The target is the ubiquitin-60S ribosomal protein L40-like protein of Batoidea.

Target sequence: MGKTYQVFVNGLKGKTNTIDIGESEDDFKRMTVLSLKKKVVEKVLSEVGDTCDLRLLFSNEQLEDKKTLADYGIQDRSTILAVLGLVGGGMYSE

Starting minibinder: SRLMRALRRLERLYREERDGILNFAAQNPGDEKAARDTMDALRWLDEQYRKATIRIIRRAAAQ

The two are predicted to dock like this:
């Protein structure tokens, strides 16, 4: 009977990725942006590894690691835009 | 060449990211906040691509 709180993450691999947060509204509201980024990397970017710089955008705001989903008014099934940083993406070496 | 392979890899990563951002916009037609997020993301991605391209070329030129 429990409700699963989730968000949708777009912008990665050309599709919408569903990220399950948990079954507790309190856990959802208190989740930090950093924790969400870790979940996104683990589920969607595991093949890329942990070296990418991930930027999340919601409702015309760039999400800061130390803030929570509640701080941005993110609700169950909200859609968040994700962008990978290419700063380290220059894989060129000597 | 290693330079050309690095530039092609960077271009592929850029295109994949750009396509994902555009897909987000397509799924949210008429949403002004989503449009602003899209514009911000594309501008940032283009800047990152420009910086990464220059960095790759500079490293090759330093050899």
């Amino acid at each position: 009977m429990g409700k699963t709180y989730q968000v949708f993450v777009n912008g990665l691999k050309g599709k919408t990725n569903t990220i399950d947060i948990g079954e507790s509204e309190d856990d959802f509201k208190r989740m930090t942006v950093l924790s969400l980024k870790k979940k996104v990397v683990e589920k969607v970017l595991s093949e890329v590894g942990d070296t990418c710089d991930l930027r999340l955008l919601f409702s015309n705001e760039q999400l800061e690691d130390k803030k929570t989903l509640a701080d941005y008014g993110i609700q169950d099934r909200s859609t968040i835009l994700a962008v990978l940083g290419l700063v380290g993406g220059g894989m060129y070496s000597e | 060449s290693r330079l050309m392979r690095a530039l092609r890899r960077l271009e592929r990563l850029y295109r994949e990211e750009r396509d994902g951002i555009l897909n987000f916009a397509a799924q949210n037609p008429g949403d002004e906040k989503a449009a602003r997020d899209t514009m911000d993301a594309l501008r940032w991605l283009d800047e990152q691509y420009r910086k990464a391209t220059i960095r790759i070329i500079r490293r090759a030129a330093a050899q």

All structures and binding effects here are computed rather than measured, and they may be mistaken.

Q: Do the binder mutations L13F, N23Q and D40W weaken the interaction with the target?

A: No, the predicted interaction tightens. In the first helix, F13 rests against target L86, which leucine only grazed, though binder Y14 loses that contact. In the second, W40 covers target L57 and Q62, where aspartate hardly reached N60. Q23 stays peripheral. The large rings plausibly bury more greasy surface, though their shares cannot be separated. This candidate becomes the reference.

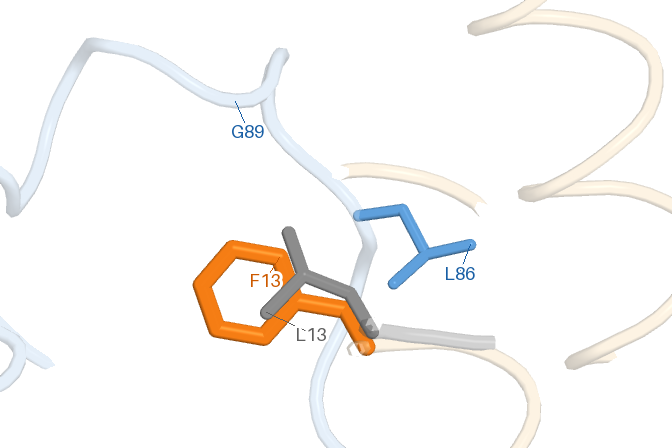
L13F near target L86 and G89, with the old side chain gray, the new one orange and target residues blue. Dashes in these pictures mark polar contacts in a single prediction; a bond that most other predictions lack is treated as absent in the text.

Q: With R9I, F24V and Q48E, is binding tightened or loosened?

A: Greatly loosened, by the look of the prediction, which yields no reliable complex. Binder F24 lay across target N10, T79 and L81 on the strands, Q48 touched L86, and R9 was marginal. Valine may be too short for that patch, and glutamate may sit poorly beside a leucine. The reference stands.

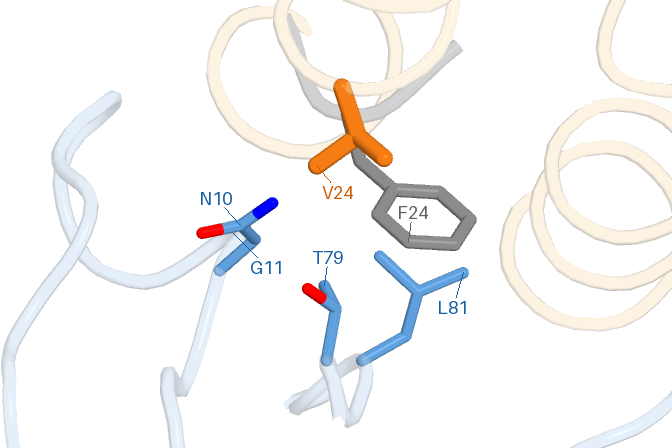
F24V with target N10, G11, T79 and L81.

Q: Do Y14F and F24M make the association less stable?

A: Yes, the modelled association becomes far less stable, with no trustworthy placement. Flexible methionine may cover the target's L81 patch less well than a ring. Binder Y14 has no steady contact in the reference, yet losing its hydroxyl could also matter. Neither is kept.

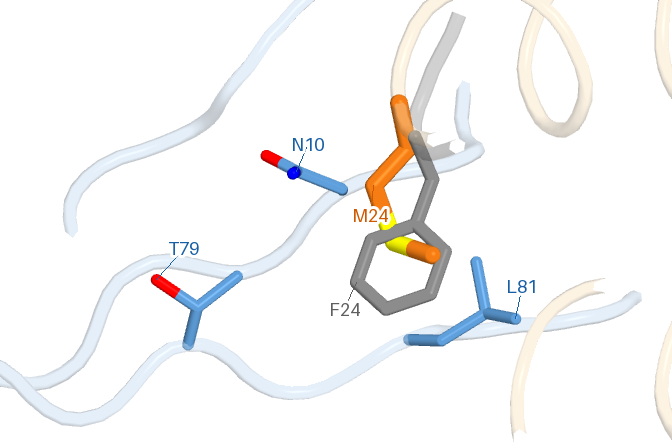
F24M with target N10, T79 and L81.

Q: If you tried F13L, F24Y and W40N, what would you anticipate?

A: A predicted decline. Binder Y24 keeps phenylalanine's contacts, but L13 only brushes target L86 and M91, and N40 only brushes L57 and N60. Shrinking these side chains is the likelier cause, and we keep the reference.

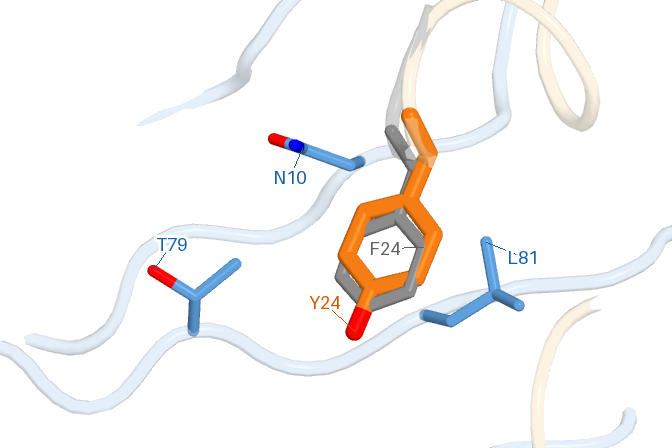
F24Y beside target N10, T79 and L81.

Q: Does combining F13Q, E17D and F24L help or hurt?

A: Neither, in the prediction. Binder Q13 lies along target L84 and L86, D17 keeps the hydrogen bond to the L84 backbone, and L24 scarcely reaches phenylalanine's patch. The binder shifts, gaining contacts through W40 and W44 while losing some through K33, R36 and D37. These may cancel out, so a ring at 24 is not always essential. The reference stays.

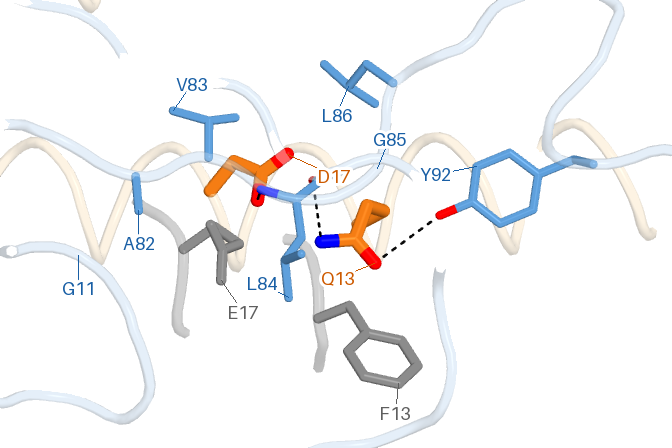
E17D and F13Q with target G11, A82 through L86, and Y92.

Q: Do F13H and F24Y weaken the interaction?

A: No, the computed interaction is essentially unaffected. Binder H13 still meets target L86, and Y24 still covers N10, T79 and L81, so similar flat rings seem to serve. A new hydrogen bond from binder Q23 to the target's G14 backbone brings no net gain. Neither mutation is adopted.

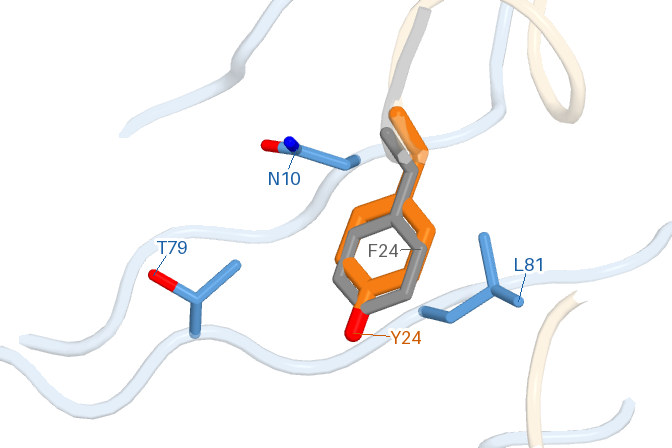
F24Y against target N10, T79 and L81.

Q: With D37N, T38V and W40S, is binding tightened or loosened?

A: Sharply loosened, it seems, as no dependable complex is predicted. Binder D37 touched target L57 and hydrogen-bonded to the backbone of loop residues S59 and N60, while T38 only skimmed L81. Neutral asparagine may grip that loop less well, and serine cannot replace tryptophan's bulk. All three are dropped.

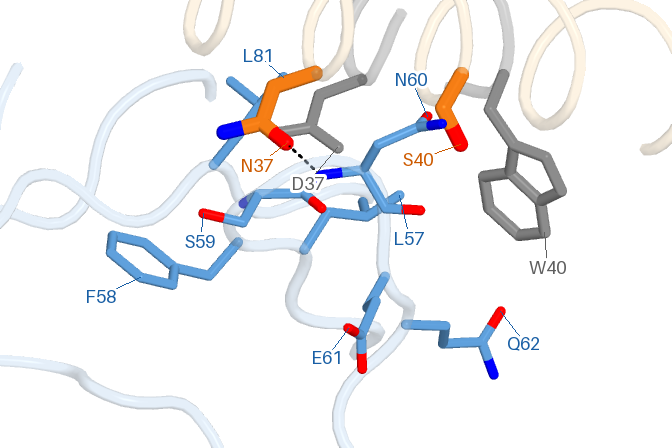
D37N and W40S with target L57 through Q62, and L81.

Q: Do F24Y and W40D make the association less stable?

A: Yes, it is predicted to be less stable. Binder Y24 holds the usual contacts, while D40 gives up target Q62 and only skims L57 and N60. Since Y24 was tolerated alongside H13, the missing tryptophan is the probable cause. The reference holds.

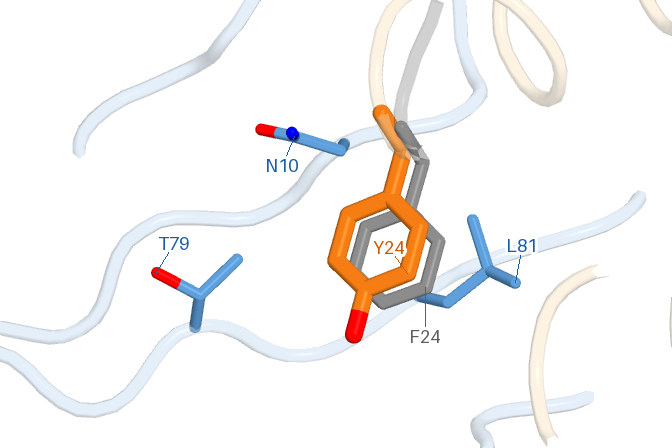
F24Y next to target N10, T79 and L81.

Q: What would you anticipate from T38V and L45I?

A: A large predicted improvement. Binder L45 hardly met target L84, whereas I45 settles against V83. V38, like threonine, only grazes L81. Elsewhere, binder Y14 gains a hydrogen bond to the target's L86 backbone, E17 reaches V83, and W44 reaches D53. Isoleucine's branching may seat the helices better against this hydrophobic strand, though valine could contribute too. This is the new reference.

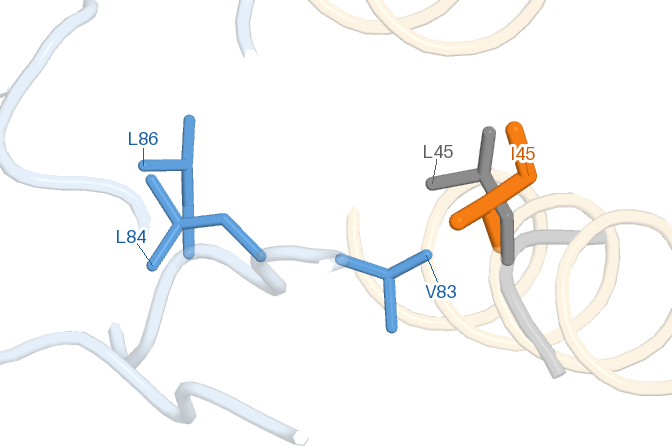
L45I with target V83, L84 and L86.

Q: Does pairing F13Y with R36Y help or hurt?

A: It hurts predicted binding. Binder Y13 keeps target L84 and L86 and adds M91, and Y36 touches N60 as arginine did. However, binder Y14 loses its hydrogen bond to L86, perhaps because the added hydroxyl at 13 nudges that stretch of the target. Both are set aside.

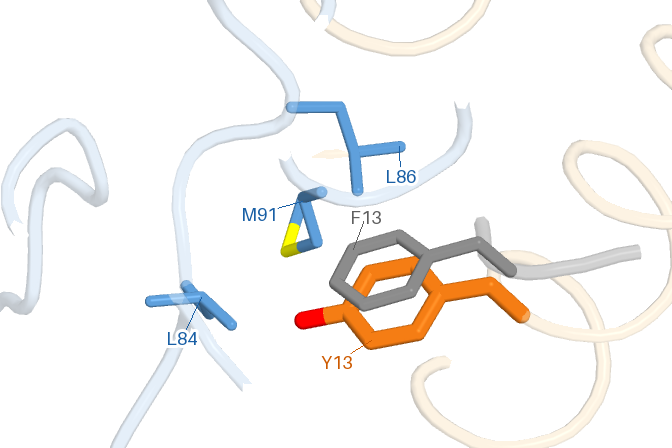
F13Y with target L84, L86 and M91.

Q: Do R9H and F24Y weaken the interaction?

A: No, the modelled interaction hardly changes. Binder R9 only flirted with Y92 and E94 in the target's tail, so histidine's lack of contact seems to cost little. Y24 again matches phenylalanine's contacts. The reference is unchanged.

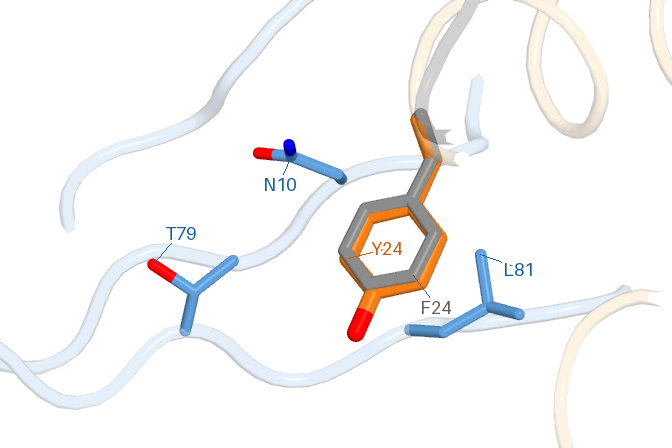
F24Y alongside target N10, T79 and L81.

Q: With F13R and F24Y, is binding tightened or loosened?

A: Loosened, judging by the prediction. Binder R13 leaves target L84 and L86 for M91, and Y14 loses its hydrogen bond, despite new contacts from binder L10 and R55. With Y24 tolerated before, a charge beside the target's leucines is the likely problem. We keep the reference.

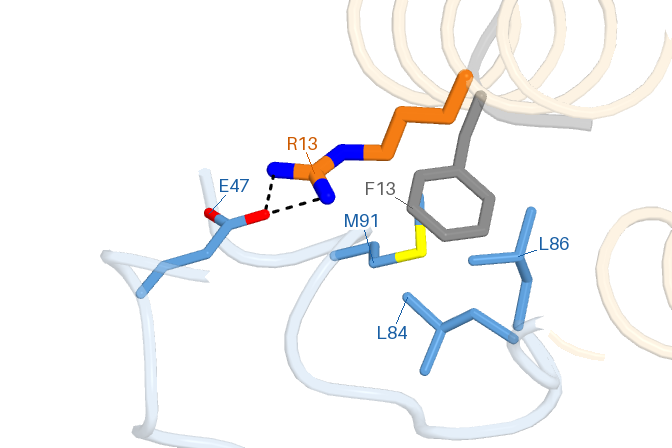
F13R with target E47, L84, L86 and M91.

Q: Do Q23K and R36Y make the association less stable?

A: No, computed stability is about the same. Binder K23 hydrogen-bonds to the backbone of target G14, which glutamine only approached, and Y36 retains N60. Such an edge bond may be worth little in competition with water. The tolerance of Y36 also points toward F13Y in the earlier decline. Neither is carried forward.

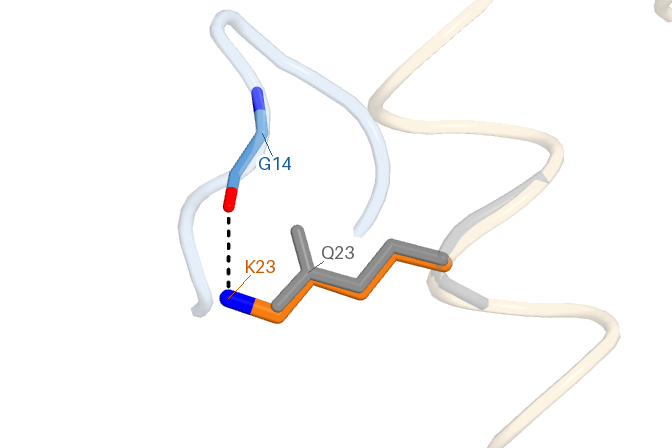
Q23K with target G14.

Q: If you tried Q23V and Q48T, what would you anticipate?

A: A decline in predicted binding. Binder V23 only skirts target N10, G14 and T16, while T48 keeps G85 and adds L86. Once more, binder Y14 loses its hydrogen bond. Threonine may disturb L86, and both new residues favor helices less than glutamine does. The reference remains.

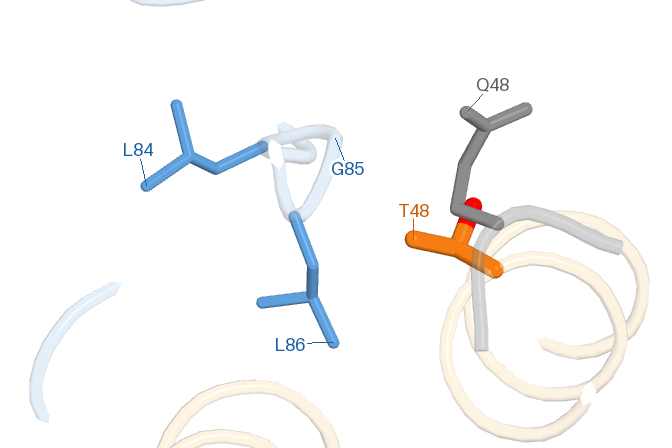
Q48T with target L84, G85 and L86.

Q: Does making D37T and W40M help or hurt?

A: It hurts badly, according to the prediction. Binder T37 touches target L57 and L81 and keeps the N60 hydrogen bond, but loses the one to S59. M40 meets N60 instead of L57 and Q62, and binder E17, K33 and W44 also shed contacts. The second helix seems to lose much of its grip on the loop, so both are discarded.

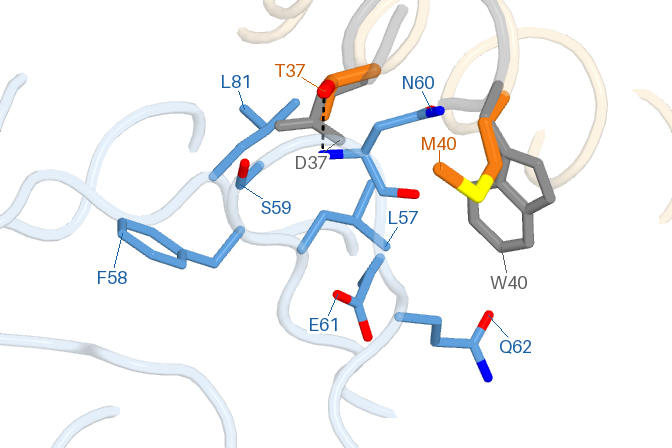
D37T and W40M with target L57 through Q62, and L81.

Q: Do R15Q and E17Q weaken the interaction?

A: No, the predicted interaction tightens. Binder Q17 keeps glutamate's contact and backbone hydrogen bond with target L84, and trades V83 for L12. A neutral amide is probably easier to bury between leucines than a carboxylate. Position 15 has no steady target contact either way, though an indirect effect is possible. Both are kept.

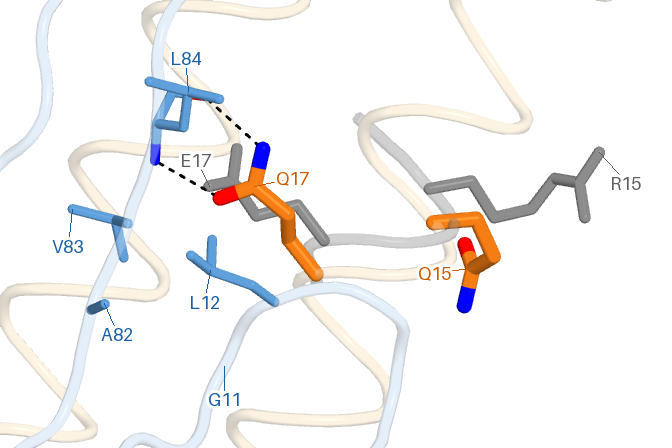
E17Q and R15Q with target G11, L12, A82, V83 and L84.

That candidate is the best overall. It carries L13F, R15Q, E17Q, N23Q, T38V, D40W and L45I, and is predicted to bind far better than the start, with a confidently modelled interface.

Final minibinder: SRLMRALRRLERFYQEQRDGILQFAAQNPGDEKAARDVMWALRWIDEQYRKATIRIIRRAAAQ

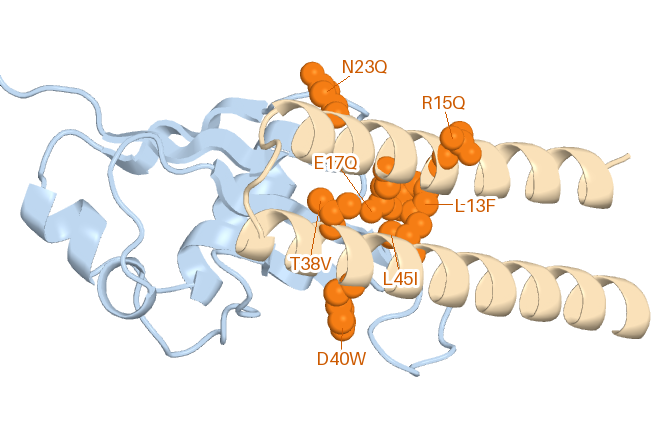
The final complex, with the target pale blue, the binder pale orange and the side chains that differ from the start as orange spheres.

So what does this target want? Along its stretch from V83 to L86, the predictions favor hydrophobic cover from binder F13, I21, W44 and I45, the last introduced together with V38. They also favor backbone hydrogen bonds from Y14 and a neutral Q17. Over target N10, T79 and L81, phenylalanine or tyrosine at binder position 24 is the safest choice. Around target L57 to Q62, they favor aspartate at 37 to hold the loop backbone and tryptophan at 40 to cover L57.

Binder positions 9, 23 and 36 appear to allow some variation. The predictions argue against arginine or tyrosine at 13, valine or methionine at 24, replacing D37 or W40, and anything that costs Y14 its hydrogen bond, although each warning comes from mutations made in combination.